The target is a peptidase C39-like domain-containing protein from Pseudobutyrivibrio.

Target sequence: MERISLQNEYVSVIRAGEPDGSCGGNQNWFRNTPLEYAANQGCGMIAAVDVANFMQNRGRISYDEYEKCIVSFIKQHPFTKLFLHEFRKNSKSVFAIGILPNQISRFLNKGSKKAGIPVRFKWNGFHGHKNMYQKIKSMINANIPVVWAIYSRKGRLNLYRFNQVTSKYEVIASTNNHFVTAIGVEESHEGQKLRRMIEVSSWGKGFYIDYDEYLEFVGSSLINKYCSNIMVRR

Starting minibinder sequence: MTREEYKKLHKELKKELEEYMKEEPDSLEEYKERFDVMNEFINLTINNLKDEEEFKELIKFYMIALSDLKDEIEDFEEEKEEE

The two are predicted to dock like this:
Amino acid sequence: MERISLQNEYVSVIRAGEPDGSCGGNQNWFRNTPLEYAANQGCGMIAAVDVANFMQNRGRISYDEYEKCIVSFIKQHPFTKLFLHEFRKNSKSVFAIGILPNQISRFLNKGSKKAGIPVRFKWNGFHGHKNMYQKIKSMINANIPVVWAIYSRKGRLNLYRFNQVTSKYEVIASTNNHFVTAIGVEESHEGQKLRRMIEVSSWGKGFYIDYDEYLEFVGSSLINKYCSNIMVRR
Amino acid sequence: MTREEYKKLHKELKKELEEYMKEEPDSLEEYKERFDVMNEFINLTINNLKDEEEFKELIKFYMIALSDLKDEIEDFEEEKEEE
Repeated sequence: MERISLQNEYVSVIRAGEPDGSCGGNQNWFRNTPLEYAANQGCGMIAAVDVANFMQNRGRISYDEYEKCIVSFIKQHPFTKLFLHEFRKNSKSVFAIGILPNQISRFLNKGSKKAGIPVRFKWNGFHGHKNMYQKIKSMINANIPVVWAIYSRKGRLNLYRFNQVTSKYEVIASTNNHFVTAIGVEESHEGQKLRRMIEVSSWGKGFYIDYDEYLEFVGSSLINKYCSNIMVRR
Repeated sequence: MTREEYKKLHKELKKELEEYMKEEPDSLEEYKERFDVMNEFINLTINNLKDEEEFKELIKFYMIALSDLKDEIEDFEEEKEEE
């Protein structure tokens, strides 16, 4: 097994009763707070804030400081509350715009400029999935986490955990419309086949995505490959 | 417009957009052209598509693309001024 990882530990948010911290932020922390509108559709803000904190060497942060970062994101982007608003019918969500990739890149680039960090981000969109796996590896090797928008109109993408006892990846969740942050890559051979697992932060926890399964999940649509894509280094 | 007419228009617009997207933009002029084309597509979609689910698919794409193309155009223009 070959592994590529960030040079520093990824962002850990310290909450009361959870002294070991998290793996990135968790949008569900804002449920039943004044920021409740972010709980269901705030994954893009989580990704943006986590990458900003990592790039600025704020890898261990209190929940109160983390919440202020989320508020700062919201204040920077006009209409954020509208984009996060869920239109509901019979208590079920039927529509929300969500956070746009350029809102993430603008937040990250403004933060990098203020901090004197010479890294800028842009949406990979029109390049589709051409060399996307290699771009992810290259950015992680350069100590840069990768914002990853996962989208498909149909189907769901499995999220895995690695079981140390069985030495196997096990499905423990799925998603079809979500932002995650890539923080590592694990490559192994299952026979002659190379298995490419990307470690991601989501909901305050670490998961793995099988890159070949991701490609099948998105399919051949150029529109889907545009919307389901990564934030790359400019 | 009837629901069937809408579904046909949506399918045709999506197919045309897929063909348009086969080439990657690589210059300021290409980014400007893409911005204008996407702006025309979103206006056509708003004026003609009424099905909520199919509208959501296209509007999501257009909102991301328009905002990103605007940023790319500004970045290209900034780089030229710094030369």

All structures and effects on binding described here are computed predictions, not laboratory measurements.

The first step substitutes F to N at binder position 61. The predicted verdict is a loss. Neither sequence has a reliable placement on the target, so contacts cannot explain it, though asparagine is both less hydrophobic and a poorer helix former than phenylalanine. The starting design remains the parent sequence, the best so far, on which the next step builds.

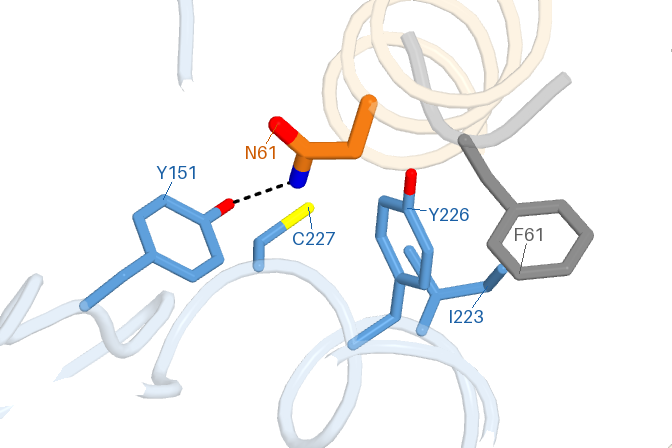
F to N at position 61, with the old side chain in gray, the new one in orange, and target Y151, I223, Y226 and C227 in blue. In every panel, a dashed line is a polar contact in that particular model; the discussion ignores those that don't recur across predictions.

Against the target, a variant with F to L at position 61 and S to N at position 67 is predicted to perform worse than the parent sequence. Both sites lie in helix 3, but the binding mode is still uncertain and the cause unresolved.

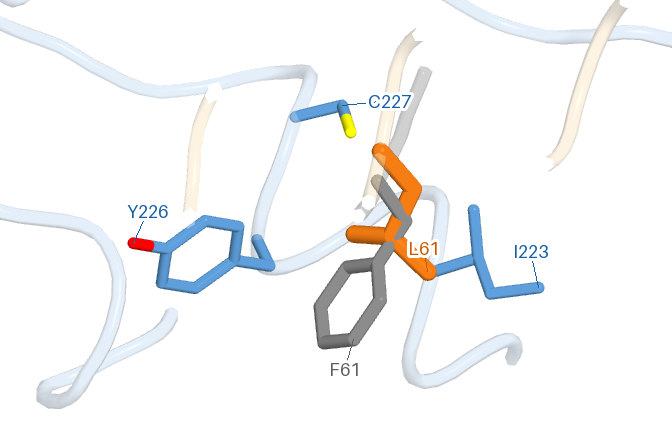
F to L at position 61, with target I223, Y226 and C227.

Bearing K to L at position 14 and P to I at position 25, the binder is expected to bind less strongly. These hydrophobic substitutions, in helix 1 and the following loop, yield no dependable complex to interpret.

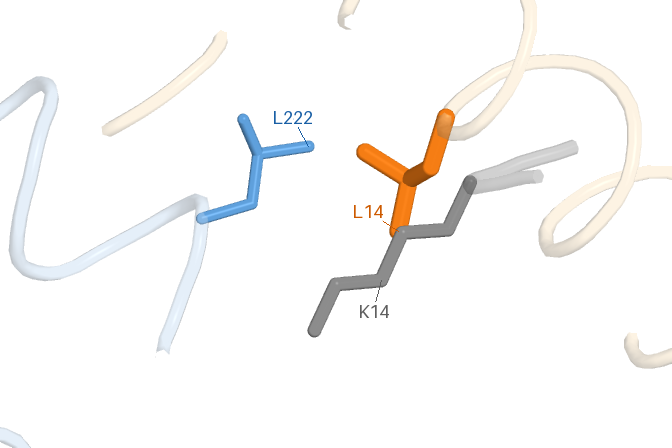
K to L at position 14, superposed, with target L222.

Pairing K to A at position 22 with K to R at position 56 is a predicted loss for binding. Helix 1 gives up a positive charge while helix 3 keeps one, and there are again no trustworthy contacts to explain the result.

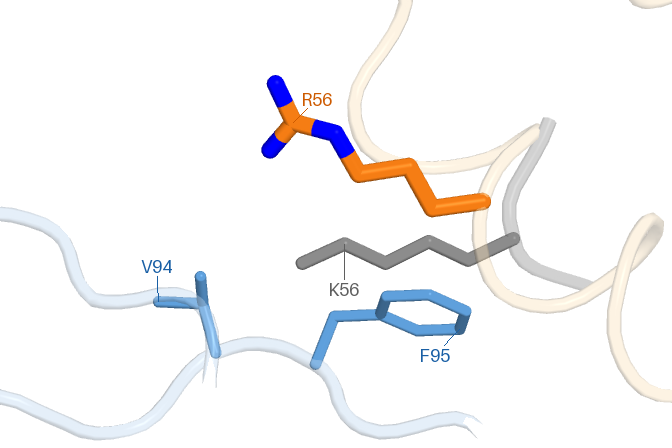
K to R at position 56, with target V94 and F95.

For the variant with K to S at position 14, the computed affinity improves greatly. The binder now takes a defined position, with S14 in helix 1 just grazing target L222. So faint a contact hardly explains the gain. Since leucine did not help here either, albeit alongside another substitution, a small side chain may simply leave room for docking. This variant becomes the parent sequence.

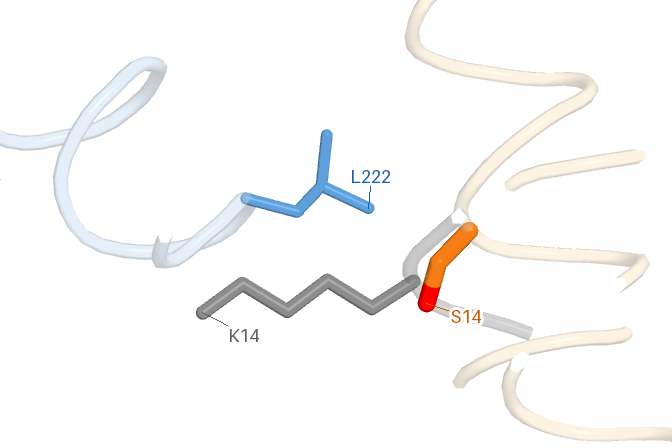
K to S at position 14, superposed, with target L222.

The next step combines K to V at position 56 with D to V at position 71. The predicted verdict is a large loss. In the parent sequence, K56 rests against target V94 and F95 and hydrogen-bonds to the V94 backbone, while D71 forms a salt bridge with target R106. Valine can make neither polar interaction and is less suited to a helix, which may explain why the binder no longer docks reliably.

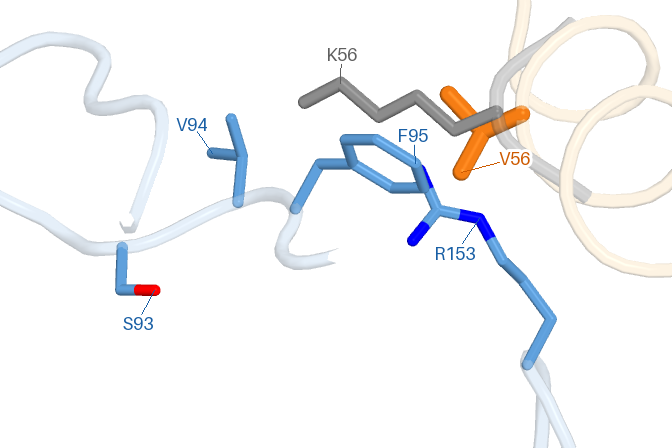
K to V at position 56, with target S93, V94, F95 and R153.

With E to D at position 54 and K to E at position 56, the binder is predicted to perform better than the parent sequence. Loop residue 54 only brushes target R153, before and after. E56 gives up target V94, stays against F95 and gains a salt bridge with K89. Elsewhere, binder L17 moves from target L222 to I223, and binder E18 and E24 meet target L222 and F126, respectively. The charge reversal plausibly suits this basic patch, although its effect is not isolated. Both substitutions are carried forward.

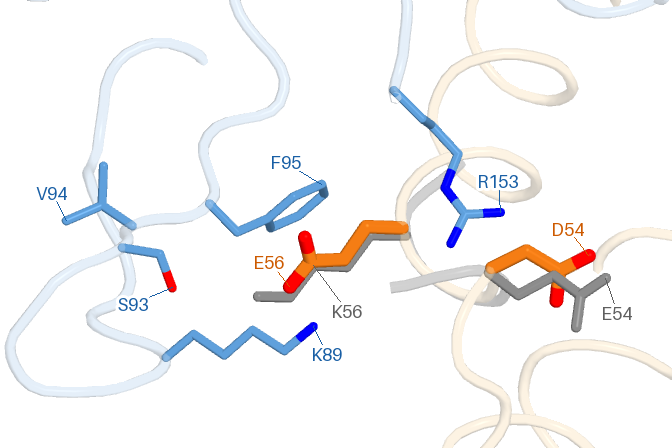
K to E at position 56 and E to D at position 54, with target K89, V94, F95 and R153.

Bearing D to Q at position 68 and D to E at position 75, both in helix 3, the binder is expected to bind more strongly. D68 simply lies against target W123. The longer, neutral Q68 keeps that contact, reaches target F126, and hydrogen-bonds to Y226 and the W123 backbone. E75 retains a salt bridge with target R120, while the one with R234 becomes a packing contact. An amide probably suits the aromatic surroundings of position 68 better than a charge, but the substitutions share the credit, and both enter the parent sequence.

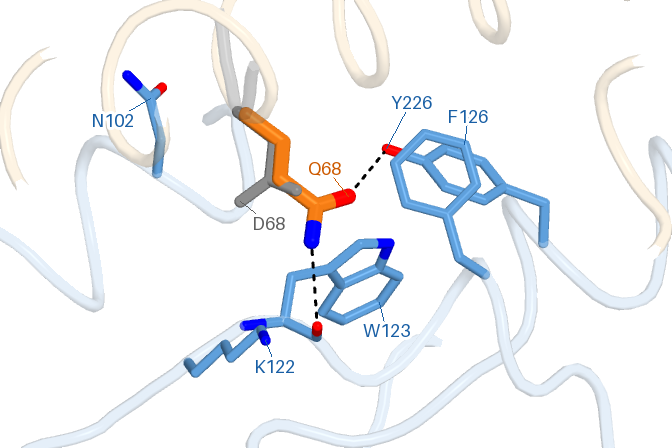
D to Q at position 68, with target W123, F126 and Y226.

Combining E to I at position 18 with P to A at position 25 is a large predicted loss for binding. Residue 18 touches target L222 either way, and residue 25 has no lasting contact. The binder shifts, however: despite some new contacts, its M21 leaves target L222 and Y226, and its E24 loses a salt bridge with target K122. A substitution can keep its local contact while the wider interface changes.

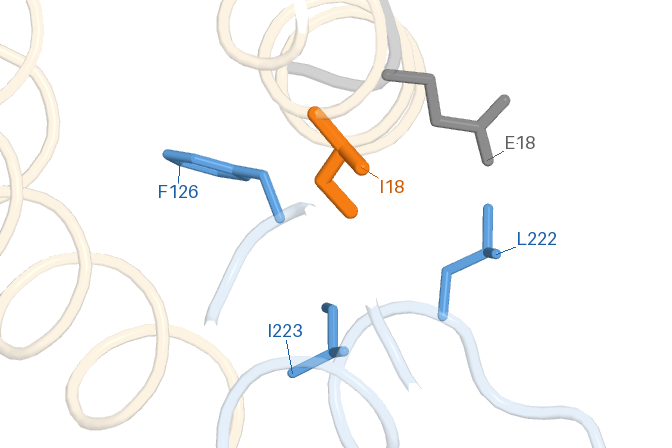
E to I at position 18, superposed, with target F126, L222 and I223.

For the variant with E to G at position 57 and A to T at position 65, the modelled affinity declines sharply. E57 lies against target Y151 and I223 and forms a salt bridge with R153, whereas glycine offers only a backbone hydrogen bond to Y151. A65 nestles against target Y226 and hydrogen-bonds to it through the backbone, whereas threonine merely skims target F126. Binder F61 also loses target I223 and C227. Either substitution could unseat helix 3.

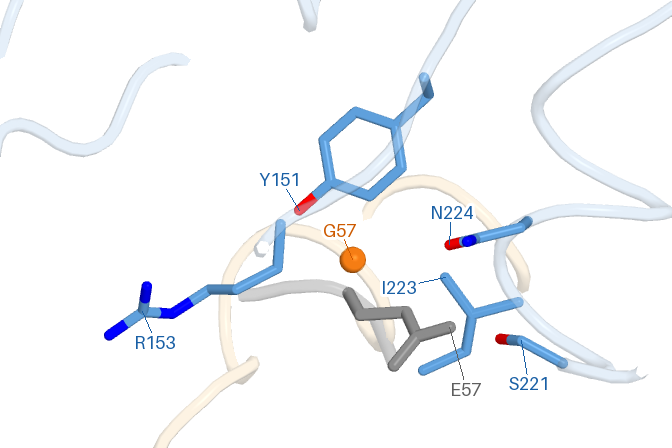
E to G at position 57, with target Y151, R153 and I223.

Next come T to Q at position 45 and L to T at position 58. The computed verdict is a large loss. T45 in helix 2 has no persistent target contact and L58 in helix 3 only grazes target I223, yet the variant has no reliable placement. The contacts do not explain this; the binder's own packing may be disturbed.

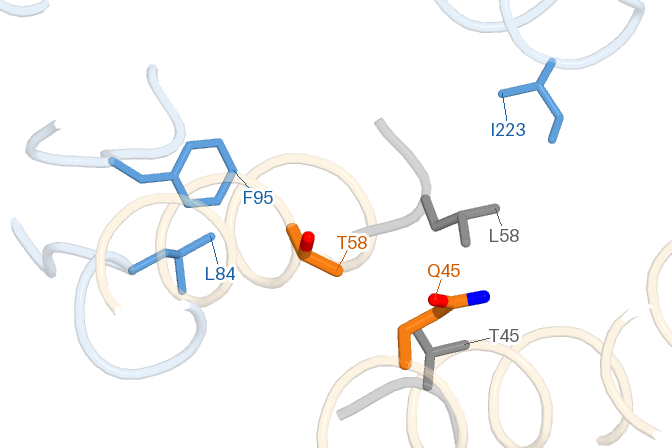
L to T at position 58 and T to Q at position 45, superposed, with target L84, F95 and I223.

Against the target, the variant with R to I at position 34 is predicted to perform far worse than the parent sequence. R34 reaches from helix 2 to target F126. Isoleucine loses that contact, and binder E72 also parts from target K122. Reach appears to matter more here than hydrophobicity.

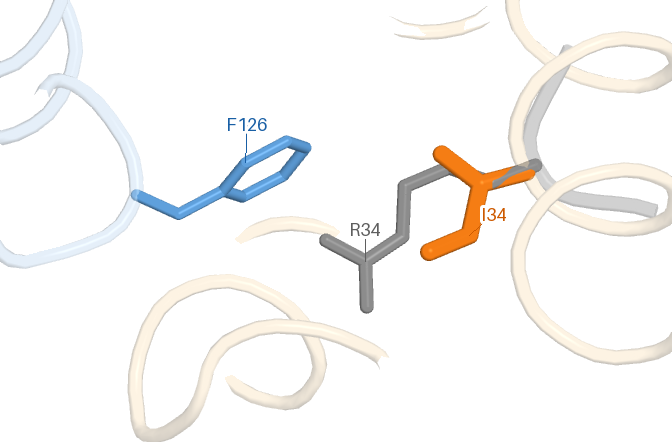
R to I at position 34, with target F126.

Bearing Y to H at position 31 and A to T at position 65, the binder is expected to bind much less strongly. In the parent sequence, Y31 in helix 2 lightly touches target K122 and A65 sits against target Y226; the variant cannot be placed with confidence. Threonine at 65 again accompanies a loss, suggesting a tight space, though neither step isolates it.

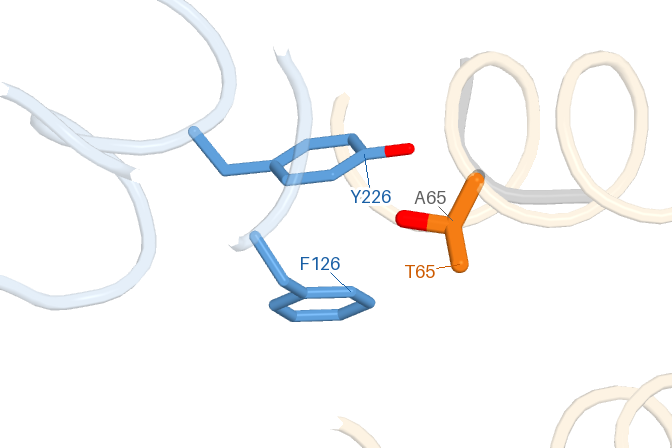
A to T at position 65, with target F126 and Y226.

K to R at position 60, together with L to M at position 69, is a predicted loss for binding. Both keep their target partners, Y151 and C227 for residue 60 and F126 for residue 69. Binder E53 and E57 gain hydrogen bonds, but R34 loses target F126, and E75 loses target R120 and R234. These indirect costs may outweigh the gains.

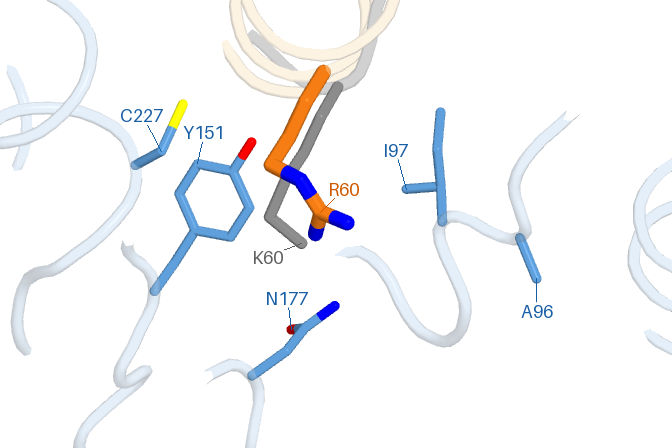
K to R at position 60, with target I97, Y151, N177 and C227.

For the variant with E to Y at position 74, the computed affinity declines steeply. E74 in helix 3 forms a salt bridge with target R106, while the uncharged tyrosine finds no stable partner. Binder E72 also loses target K122. As the only substitution, this suggests that the charge pair matters.

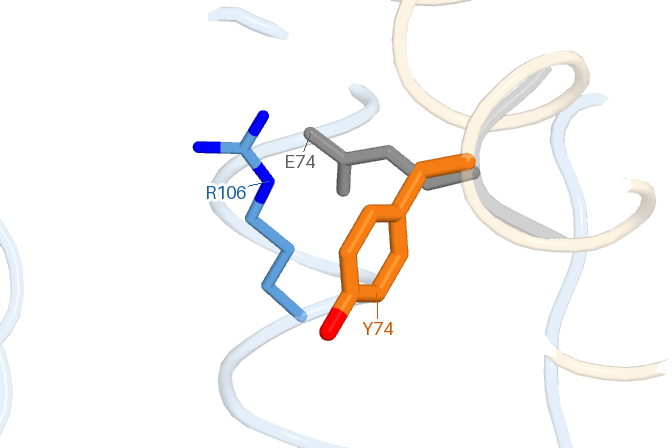
E to Y at position 74, with target R106.

Another step joins E to I at position 18 with E to G at position 57. The predicted verdict is a large loss. I18 adds target Y226 to its L222 contact, but G57 forfeits the side-chain packing and the salt bridge with target R153. The binder shifts, pulling its M21 off target L222 and Y226. A new salt bridge from binder E53 to target K154 apparently does not compensate.

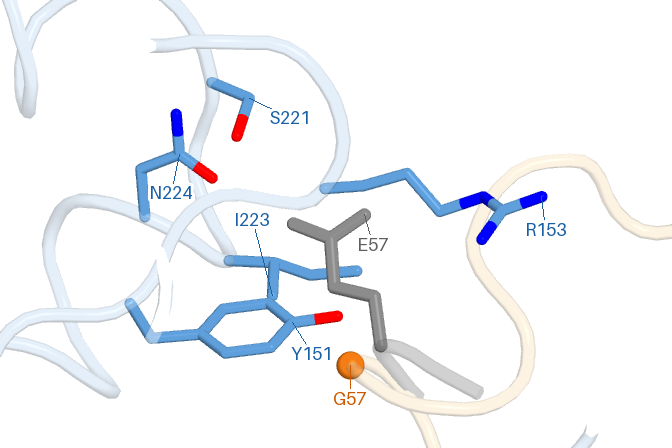
E to G at position 57, with target Y151, R153, I223 and N224.

With E to Y at position 53 and E to I at position 57, the binder is predicted to perform far worse than the parent sequence. Loop residue 53 trades a glancing contact with target R153 for packing against I223. I57 touches target Y151, I223 and N224 but cannot pair with R153. The binder shifts, and its M21 again leaves target L222 and Y226. Hydrophobic bulk seems no replacement for the charge at 57, although position 53 may contribute.

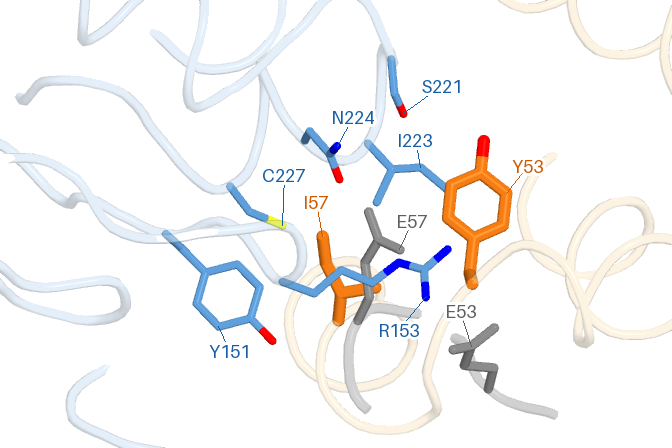
E to I at position 57 and E to Y at position 53, with target Y151, R153, I223 and N224.

The best design overall carries K to S at position 14, E to D at 54, K to E at 56, D to Q at 68 and D to E at 75. It is predicted to bind far better than the start, through a confidently modelled interface.

Final sequence: MTREEYKKLHKELSKELEEYMKEEPDSLEEYKERFDVMNEFINLTINNLKDEEDFEELIKFYMIALSQLKDEIEEFEEEKEEE

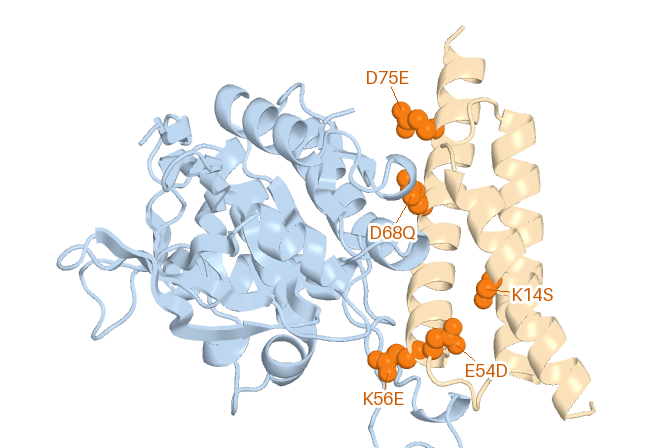
The final complex, with the target in pale blue, the binder in pale orange and the side chains that differ from the start as orange spheres.

Against this target, the predictions favor a binder whose helix 3 has a largely hydrophobic middle and acidic ends. In the middle, binder F61, I64 and a small A65 cover the patch formed by target W123, I223, Y226 and C227, while the neutral amide of binder Q68 supplies hydrogen bonds. Binder M21, L69 and the long R34 gather around target F126, and a small serine is favored at binder position 14.

At one end of helix 3, binder E57 pairs with target R153, and binder E56 rests on target F95, though its salt bridge with K89 is absent from the final model. At the other, binder D71 and E74 pair with target R106, E72 with target R234, and E75 with target R120.

The predictions disfavor trading these acids for uncharged residues, putting isoleucine at 18 or 34, putting threonine at 58 or 65, and replacing F61. The evidence is most direct at positions 14, 34, 61 and 74, which are each changed alone; the other preferences are inferred from paired substitutions or modelled contacts.